Swapping residues in a nanobody against a bacterial carrier domain

The starting design was a nanobody (VHH) that the model could not place on its target with any certainty. That target was a carrier domain-containing protein from Bacteria candidate phyla, possibly a single domain of it. All structures and binding outcomes here were predicted by computer, and none was measured at the bench.

Target sequence: MRRAAGTGPAFMTDRDALLEALRAIVARVAGPTRAPAGDMGAETPLTEGGWWLDSVELLEVIVACETEFGITFEPASDLVDDAFRTLGTLAAVIQTKNPELSRA

Starting nanobody: EVQLVESGGGLVQPGGSLRLSCAASGGTTSRSIRGWFRQAPGKEREFVAAILLRYGLTAYADSVKGRFTISADNSKNTAYLQMNSLKPEDTAVYYCAKLLSSRFADWGQGTLVTVSS

In silico complex, binder last:
């Protein structure tokens, strides 16, 4: 008897998939010399203490997110400082712009 | 291929102002990032300012915050760097660049800015 969706080794939550895609984007922008060793999860800072992205690299992440996820940000509400604190805060903004990416 | 042409450099006294222009030819996209860098004699090239053309979002080096302003006119495919309160330490060749990823591409030829009495 098959289990309902959301169980089994082949399934990831839509939020987990979004976080993995974001991690890949950030890793590509940061390059191999600045990627954090160890866990690179939702709470890893994008700047100090984590990925160490500078202001230009954060702009690159914005462009990559629009391309990858097919979204358009609203700068006054979406692109505020808190949005870029961690992978998790950025994922939350993206979920708002395209809810189908991360339904759990 | 995109070509970038800087203009507006010159000799200016300390405390003066200059406005640099960076005109792009060839294809353009509102999703690109335009940046300004500078290189003083005997020093490595350093970041000055950048703008994400689509949203007008800007980033500045700490050494120029409050004195320099980057802007763009997308209809002319041109980015500008307004440099106010210039200091002798701002003397450098200023380069425009297109920044789409962690790889810098499409550098201009550079324009010399000299700040001297």

Residues are numbered sequentially along each chain, not by an antibody scheme. Each design was built from the running best and compared with it.

Design 1. R31N, in CDR1, ranked better than the start and became the running best. The nanobody now had a defined position, with N31 just grazing the target's V63 and E66. So faint a contact hardly explained the gain, though the long arginine may have been awkward to accommodate there.

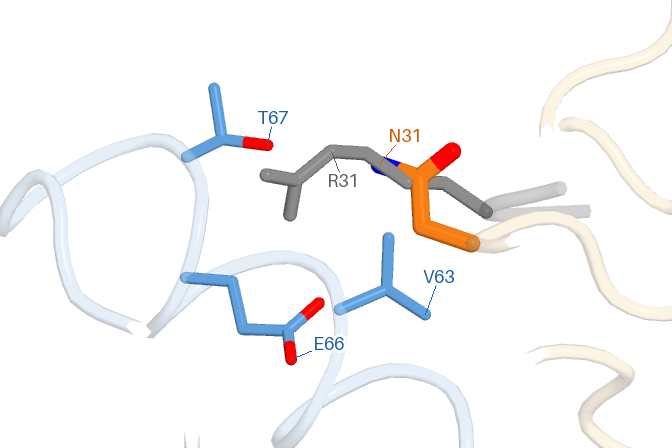
R31N near target V63, E66 and T67, with the old side chain in gray, the new one in orange and target residues in blue. Dashes in these pictures mark polar contacts in a single prediction; a bond that most other predictions lack is treated as absent in the text.

Design 2. L52N+R54H, in CDR2, scored far below the running best and was dropped. L52 had rested on the target's hydrophobic L59, I62 and V63, while R54 had formed a salt bridge with target E66 and hydrogen-bonded to T72. Afterwards the complex had no reliable arrangement. Asparagine is polar and histidine mostly uncharged, so either swap could have been responsible.

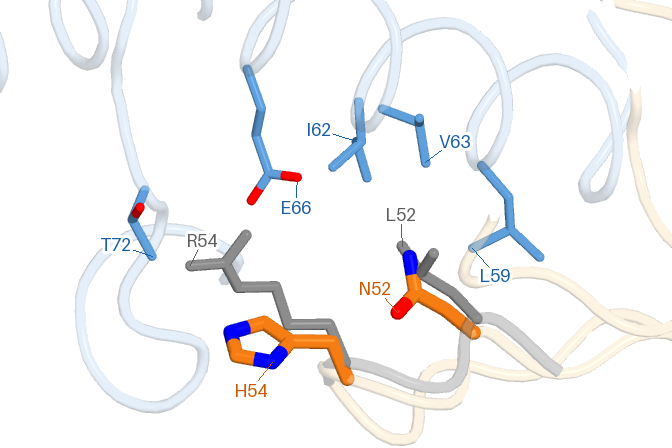
L52N+R54H with target L59, I62, V63, E66 and T72.

Design 3. L57T+L99F, in CDR2 and CDR3, left the nanobody much less likely to bind, by the model, and was discarded. L57 had lain against target L59 and L79, and L99 had brushed target V56. The placement became uncertain, perhaps because threonine covered less hydrophobic surface or because phenylalanine was too bulky.

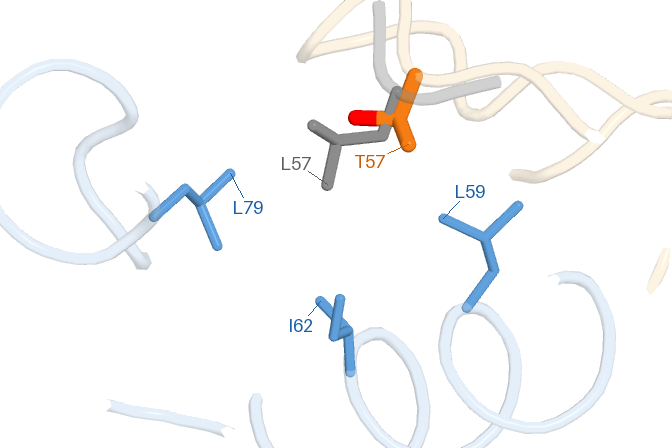
L57T with target L59, I62 and L79.

Design 4. I51V+L52I+Y55R, all in CDR2, ranked far worse and was set aside. I51 had made no lasting contact, but L52 had covered the target's hydrophobic patch. Y55 had nestled among target I62, E66, F73, P75 and L79, hydrogen-bonding to E66 and the F73 backbone. The model could no longer settle the complex, and no single swap could be blamed.

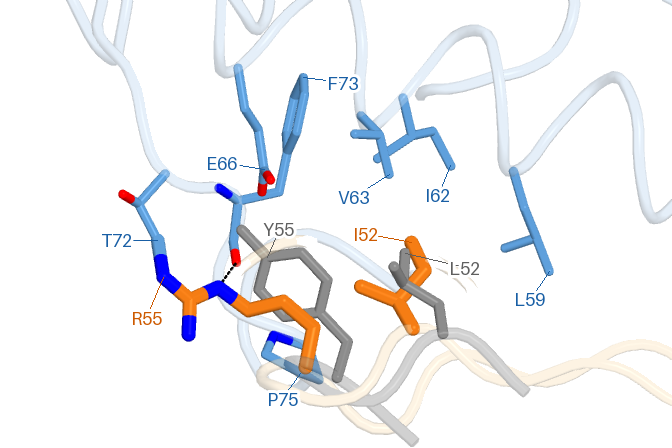
Y55R and L52I with target L59, I62, V63, E66, T72, F73 and P75.

Design 5. Y55K+S102F, in CDR2 and CDR3, scored about level with the running best and was not adopted. K55 kept the tyrosine's hydrogen bond to the target's F73 backbone and its contact with F73 and P75. It also formed a salt bridge with target E66, while R54 lost its own. S102's backbone hydrogen bond to target E60 gave way to F102 lying against target R28, V29 and A64, and L99 came to rest on E60. Gains and losses apparently balanced.

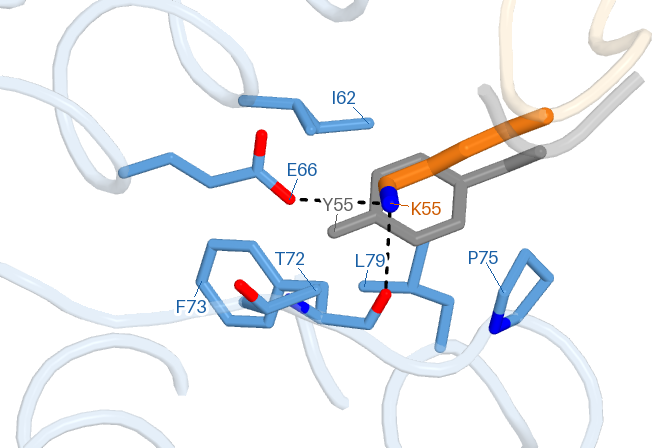
Y55K with target I62, E66, T72, F73, P75 and L79.

Design 6. With R54K+A105V, in CDR2 and CDR3, the nanobody was more likely to bind, by the model, and both swaps were carried forward. K54 preserved the salt bridge to target E66 but gave up the arginine's contacts with T72. Position 105 stayed off the target. Elsewhere, N31 settled against target V63, L99 leaned on target E60 and S102 gained a hydrogen bond to it, while Y55 left target I62. A small shift in seating may have helped, though neither swap was tested alone.

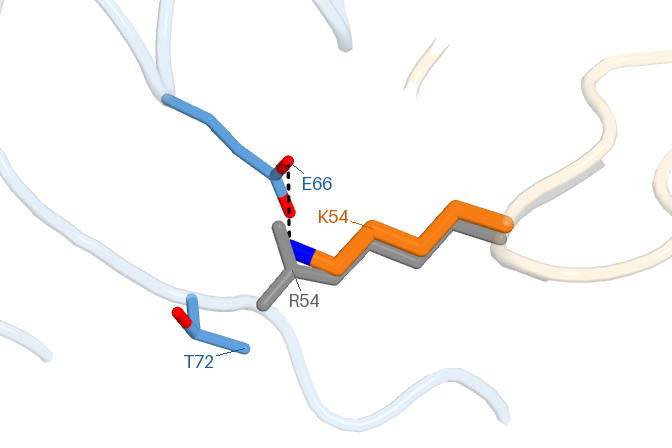
R54K with target E66 and T72.

Design 7. Y55V, in CDR2, ranked far worse, so the tyrosine stayed. It had hydrogen-bonded to the target's E66 and F73 backbone and lain against P75 and L79, whereas the valine design found no dependable position. Lysine had been tolerated in design 5, which suggested a need for reach and a hydrogen-bond donor more than for a ring. Arginine has both, but its companion swaps in design 4 clouded that test.

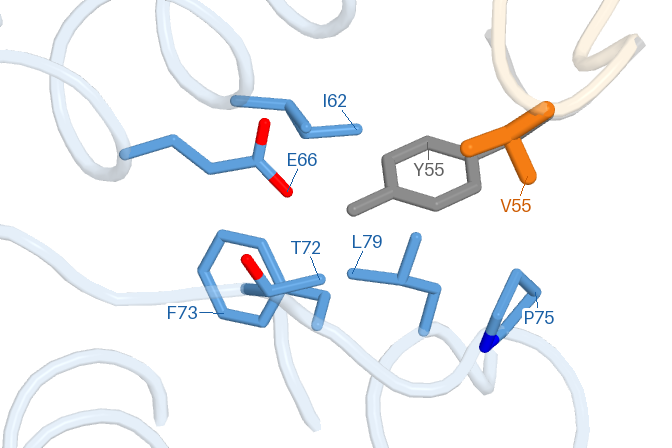
Y55V laid onto the earlier design's pose, with target I62, E66, T72, F73, P75 and L79.

Design 8. L99R+S101N, in CDR3, scored above the running best and replaced it. Leucine had only rested against the target's acidic E60, whereas R99 formed a salt bridge with it and also lay along target V56. Position 101 skimmed E60 both before and after. The new charge pair was the likelier cause, although the swaps were not separated.

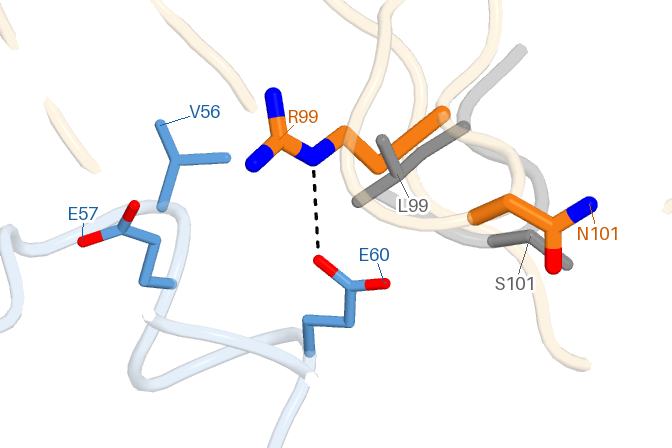
L99R+S101N with target V56, E57 and E60.

Design 9. I33N+L57I, in CDR1 and CDR2, was much less likely to bind, by the model, and went no further. I33 had pressed against target L59 and E60, and L57 had also met L59. With the swaps, the placement became unreliable. A polar asparagine may have suited that leucine poorly, or isoleucine's branch near the backbone may have spoiled the fit.

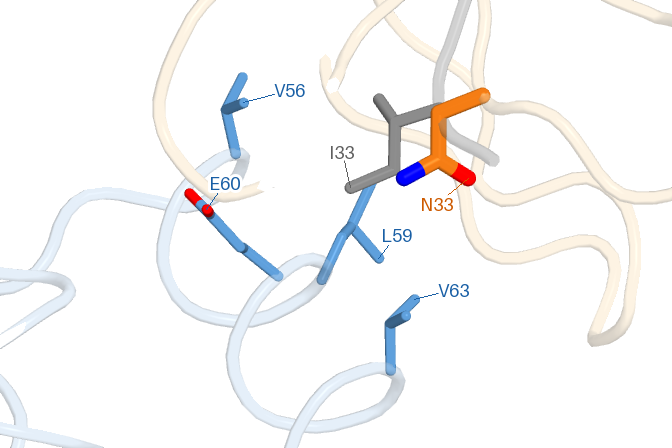
I33N laid onto the earlier design's pose, with target V56, L59, E60 and V63.

Design 10. R99K+F104Q, in CDR3, fell far below the running best in score and was dropped. R99 and F104 had both covered target V56, with R99 also paired to target E60, and no trustworthy arrangement remained without them. Lysine kept the charge, so charge alone could not rescue this pair. The loss of arginine's broad tip or of the hydrophobic ring might have been the cause.

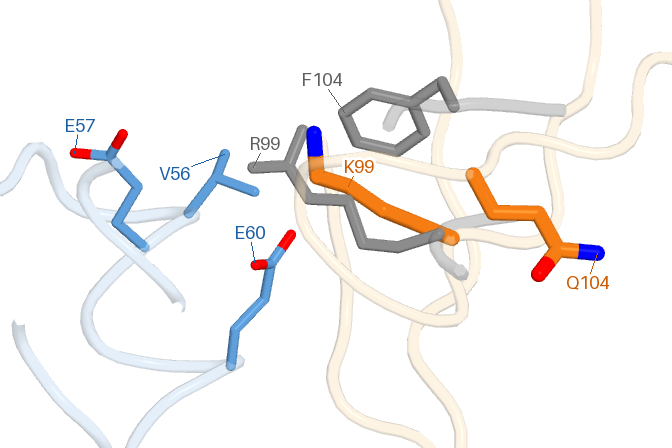
R99K+F104Q with target V56, E57 and E60.

Design 11. K54S+S102T, in CDR2 and CDR3, ranked far worse and was not kept. K54 had been salt-bridged to target E66, and S102 had hydrogen-bonded to target E60 through both backbone and side chain. The model now failed to seat the nanobody with any certainty. Serine could not replace the charge at 54, and threonine's extra methyl may have disturbed the geometry at 102.

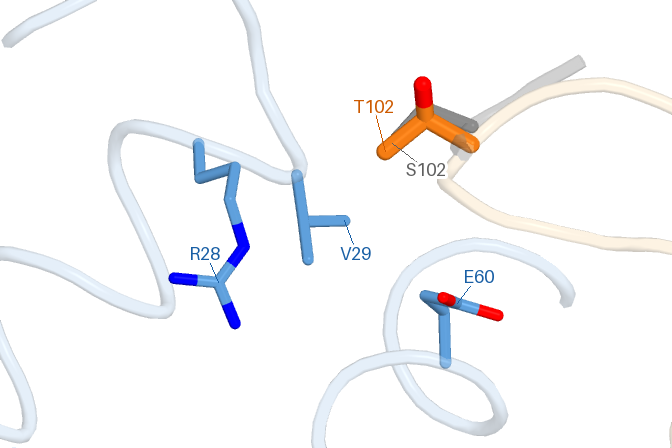
S102T with target R28, V29 and E60.

Design 12. R99Y, in CDR3, scored far below the running best, and the arginine was retained. Y99 still lay against target V56 and E60, but a neutral hydrogen bond to E60 replaced the salt bridge. This single swap suggested that the charge pair mattered. Since leucine had also supported a defined complex earlier, the ring's bulk may have added to the cost.

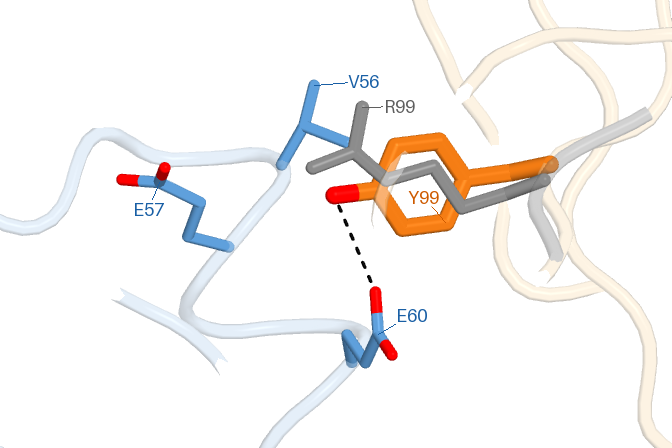
R99Y with target V56, E57 and E60.

Design 13. L52N+L57Y, in CDR2, made the nanobody far less likely to bind, by the model, and was discarded. Both leucines had touched target L59, with L52 also reaching I62 and V63, and the new complex was poorly defined. L52N had now appeared in two much worse designs, consistent with a polar group being unwelcome on this patch, though it was never tried alone.

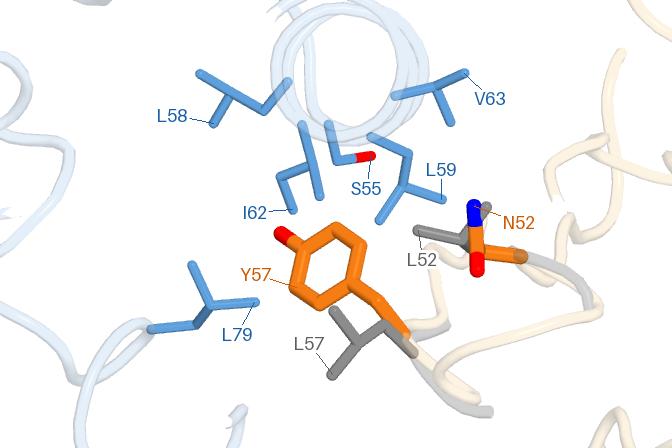
L52N+L57Y laid onto the earlier design's pose, with target S55, L58, L59, I62, V63 and L79.

Design 14. R34L+G56Q+F104W, spread across the three CDRs, ranked better and became the running best. Binder positions 34 and 56 made no persistent contact before or after. W104 sat against target V56 as the phenylalanine had, and its larger ring may have covered the valine more fully. Indirect effects of the other swaps were equally possible.

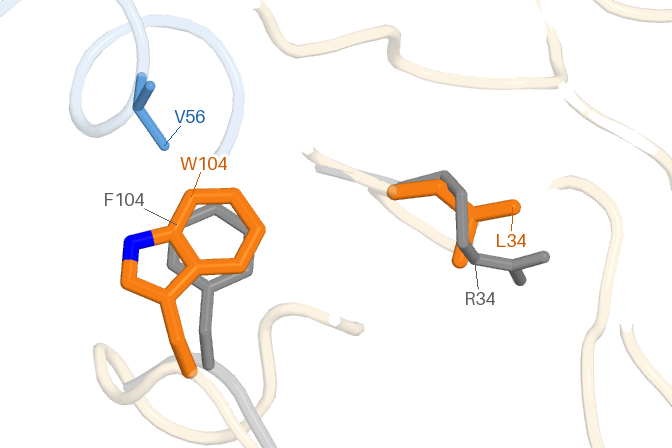
F104W and R34L with target V56.

Design 15. L100E, in CDR3, ranked about the same and was not taken up. Neither leucine nor glutamate stayed in touch with the target, which probably explained why a new negative charge mattered so little.

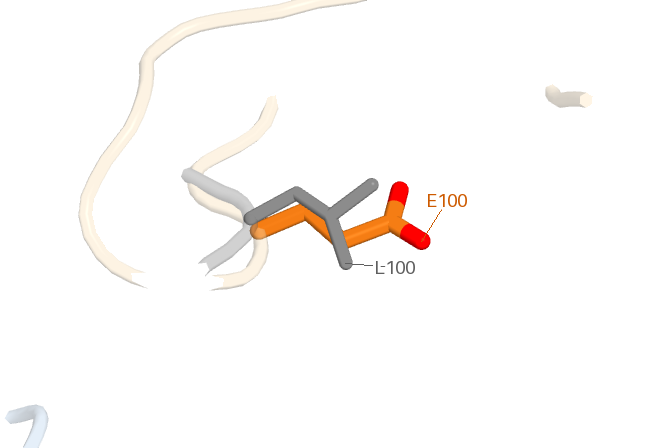
L100E, with no target residue close enough to be drawn.

Design 16. L53W+Q56N, in CDR2, scored below the running best and was dropped. Neither position engaged the target in either form, but N31 lost its contact with target V63. The bulky tryptophan may have nudged the neighbouring loop, though the contacts did not establish a cause.

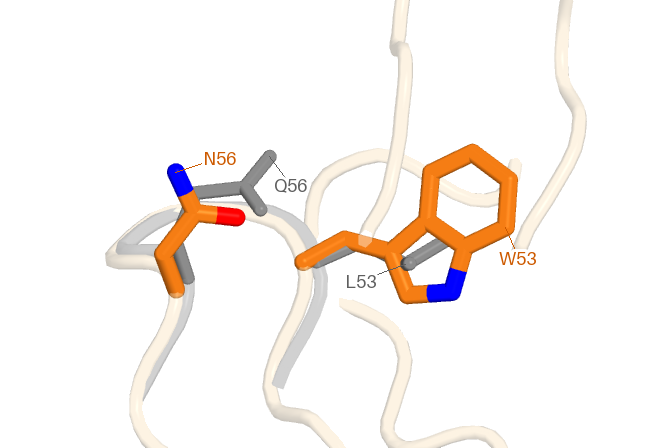
L53W+Q56N, with no target residue close enough to be drawn.

The overall best was design 14, carrying R31N+R34L+R54K+G56Q+L99R+S101N+F104W+A105V. It ranked far better than the start, and the model was confident of its interface.

Final nanobody: EVQLVESGGGLVQPGGSLRLSCAASGGTTSNSILGWFRQAPGKEREFVAAILLKYQLTAYADSVKGRFTISADNSKNTAYLQMNSLKPEDTAVYYCAKRLNSRWVDWGQGTLVTVSS

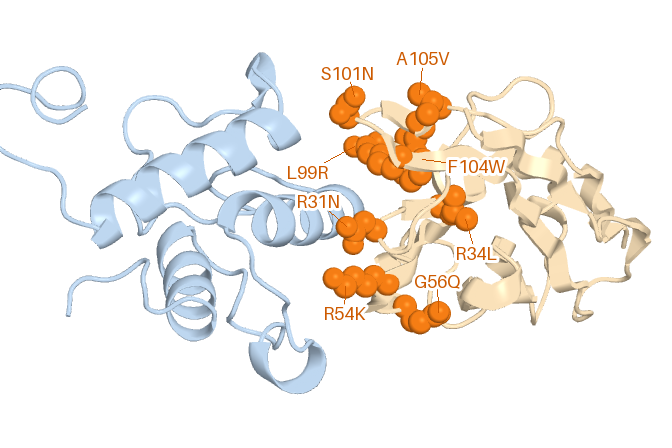
The whole final complex, with the target in pale blue, the binder in pale orange and side chains that differ from the start as orange spheres.

The predictions favored a binder that covered the target's hydrophobic, helical surface and paired with the glutamates beside it. The binder's I33, L52 and L57 gathered around target L59, while N31 and L52 met target V63. Binder F47, R99 and W104 covered target V56, and binder A59 rested against target S55. Leucine was preferred at binder positions 52 and 57, isoleucine at 33 and an aromatic ring at 104, although the alternatives were only tried in combination.

For the polar contacts, the model favored arginine at binder position 99 and the hydrogen-bonding S102 opposite target E60, with a positive residue at 54 opposite target E66. Position 55 appeared to need a long hydrogen-bond donor reaching target E66 and the F73 backbone, with tyrosine retained. The clearest things to avoid were valine at 55 and tyrosine at 99, each far worse on its own. Combinations that put polar residues on the hydrophobic patches, or a short or neutral residue at 54, were also predicted to bind much less well.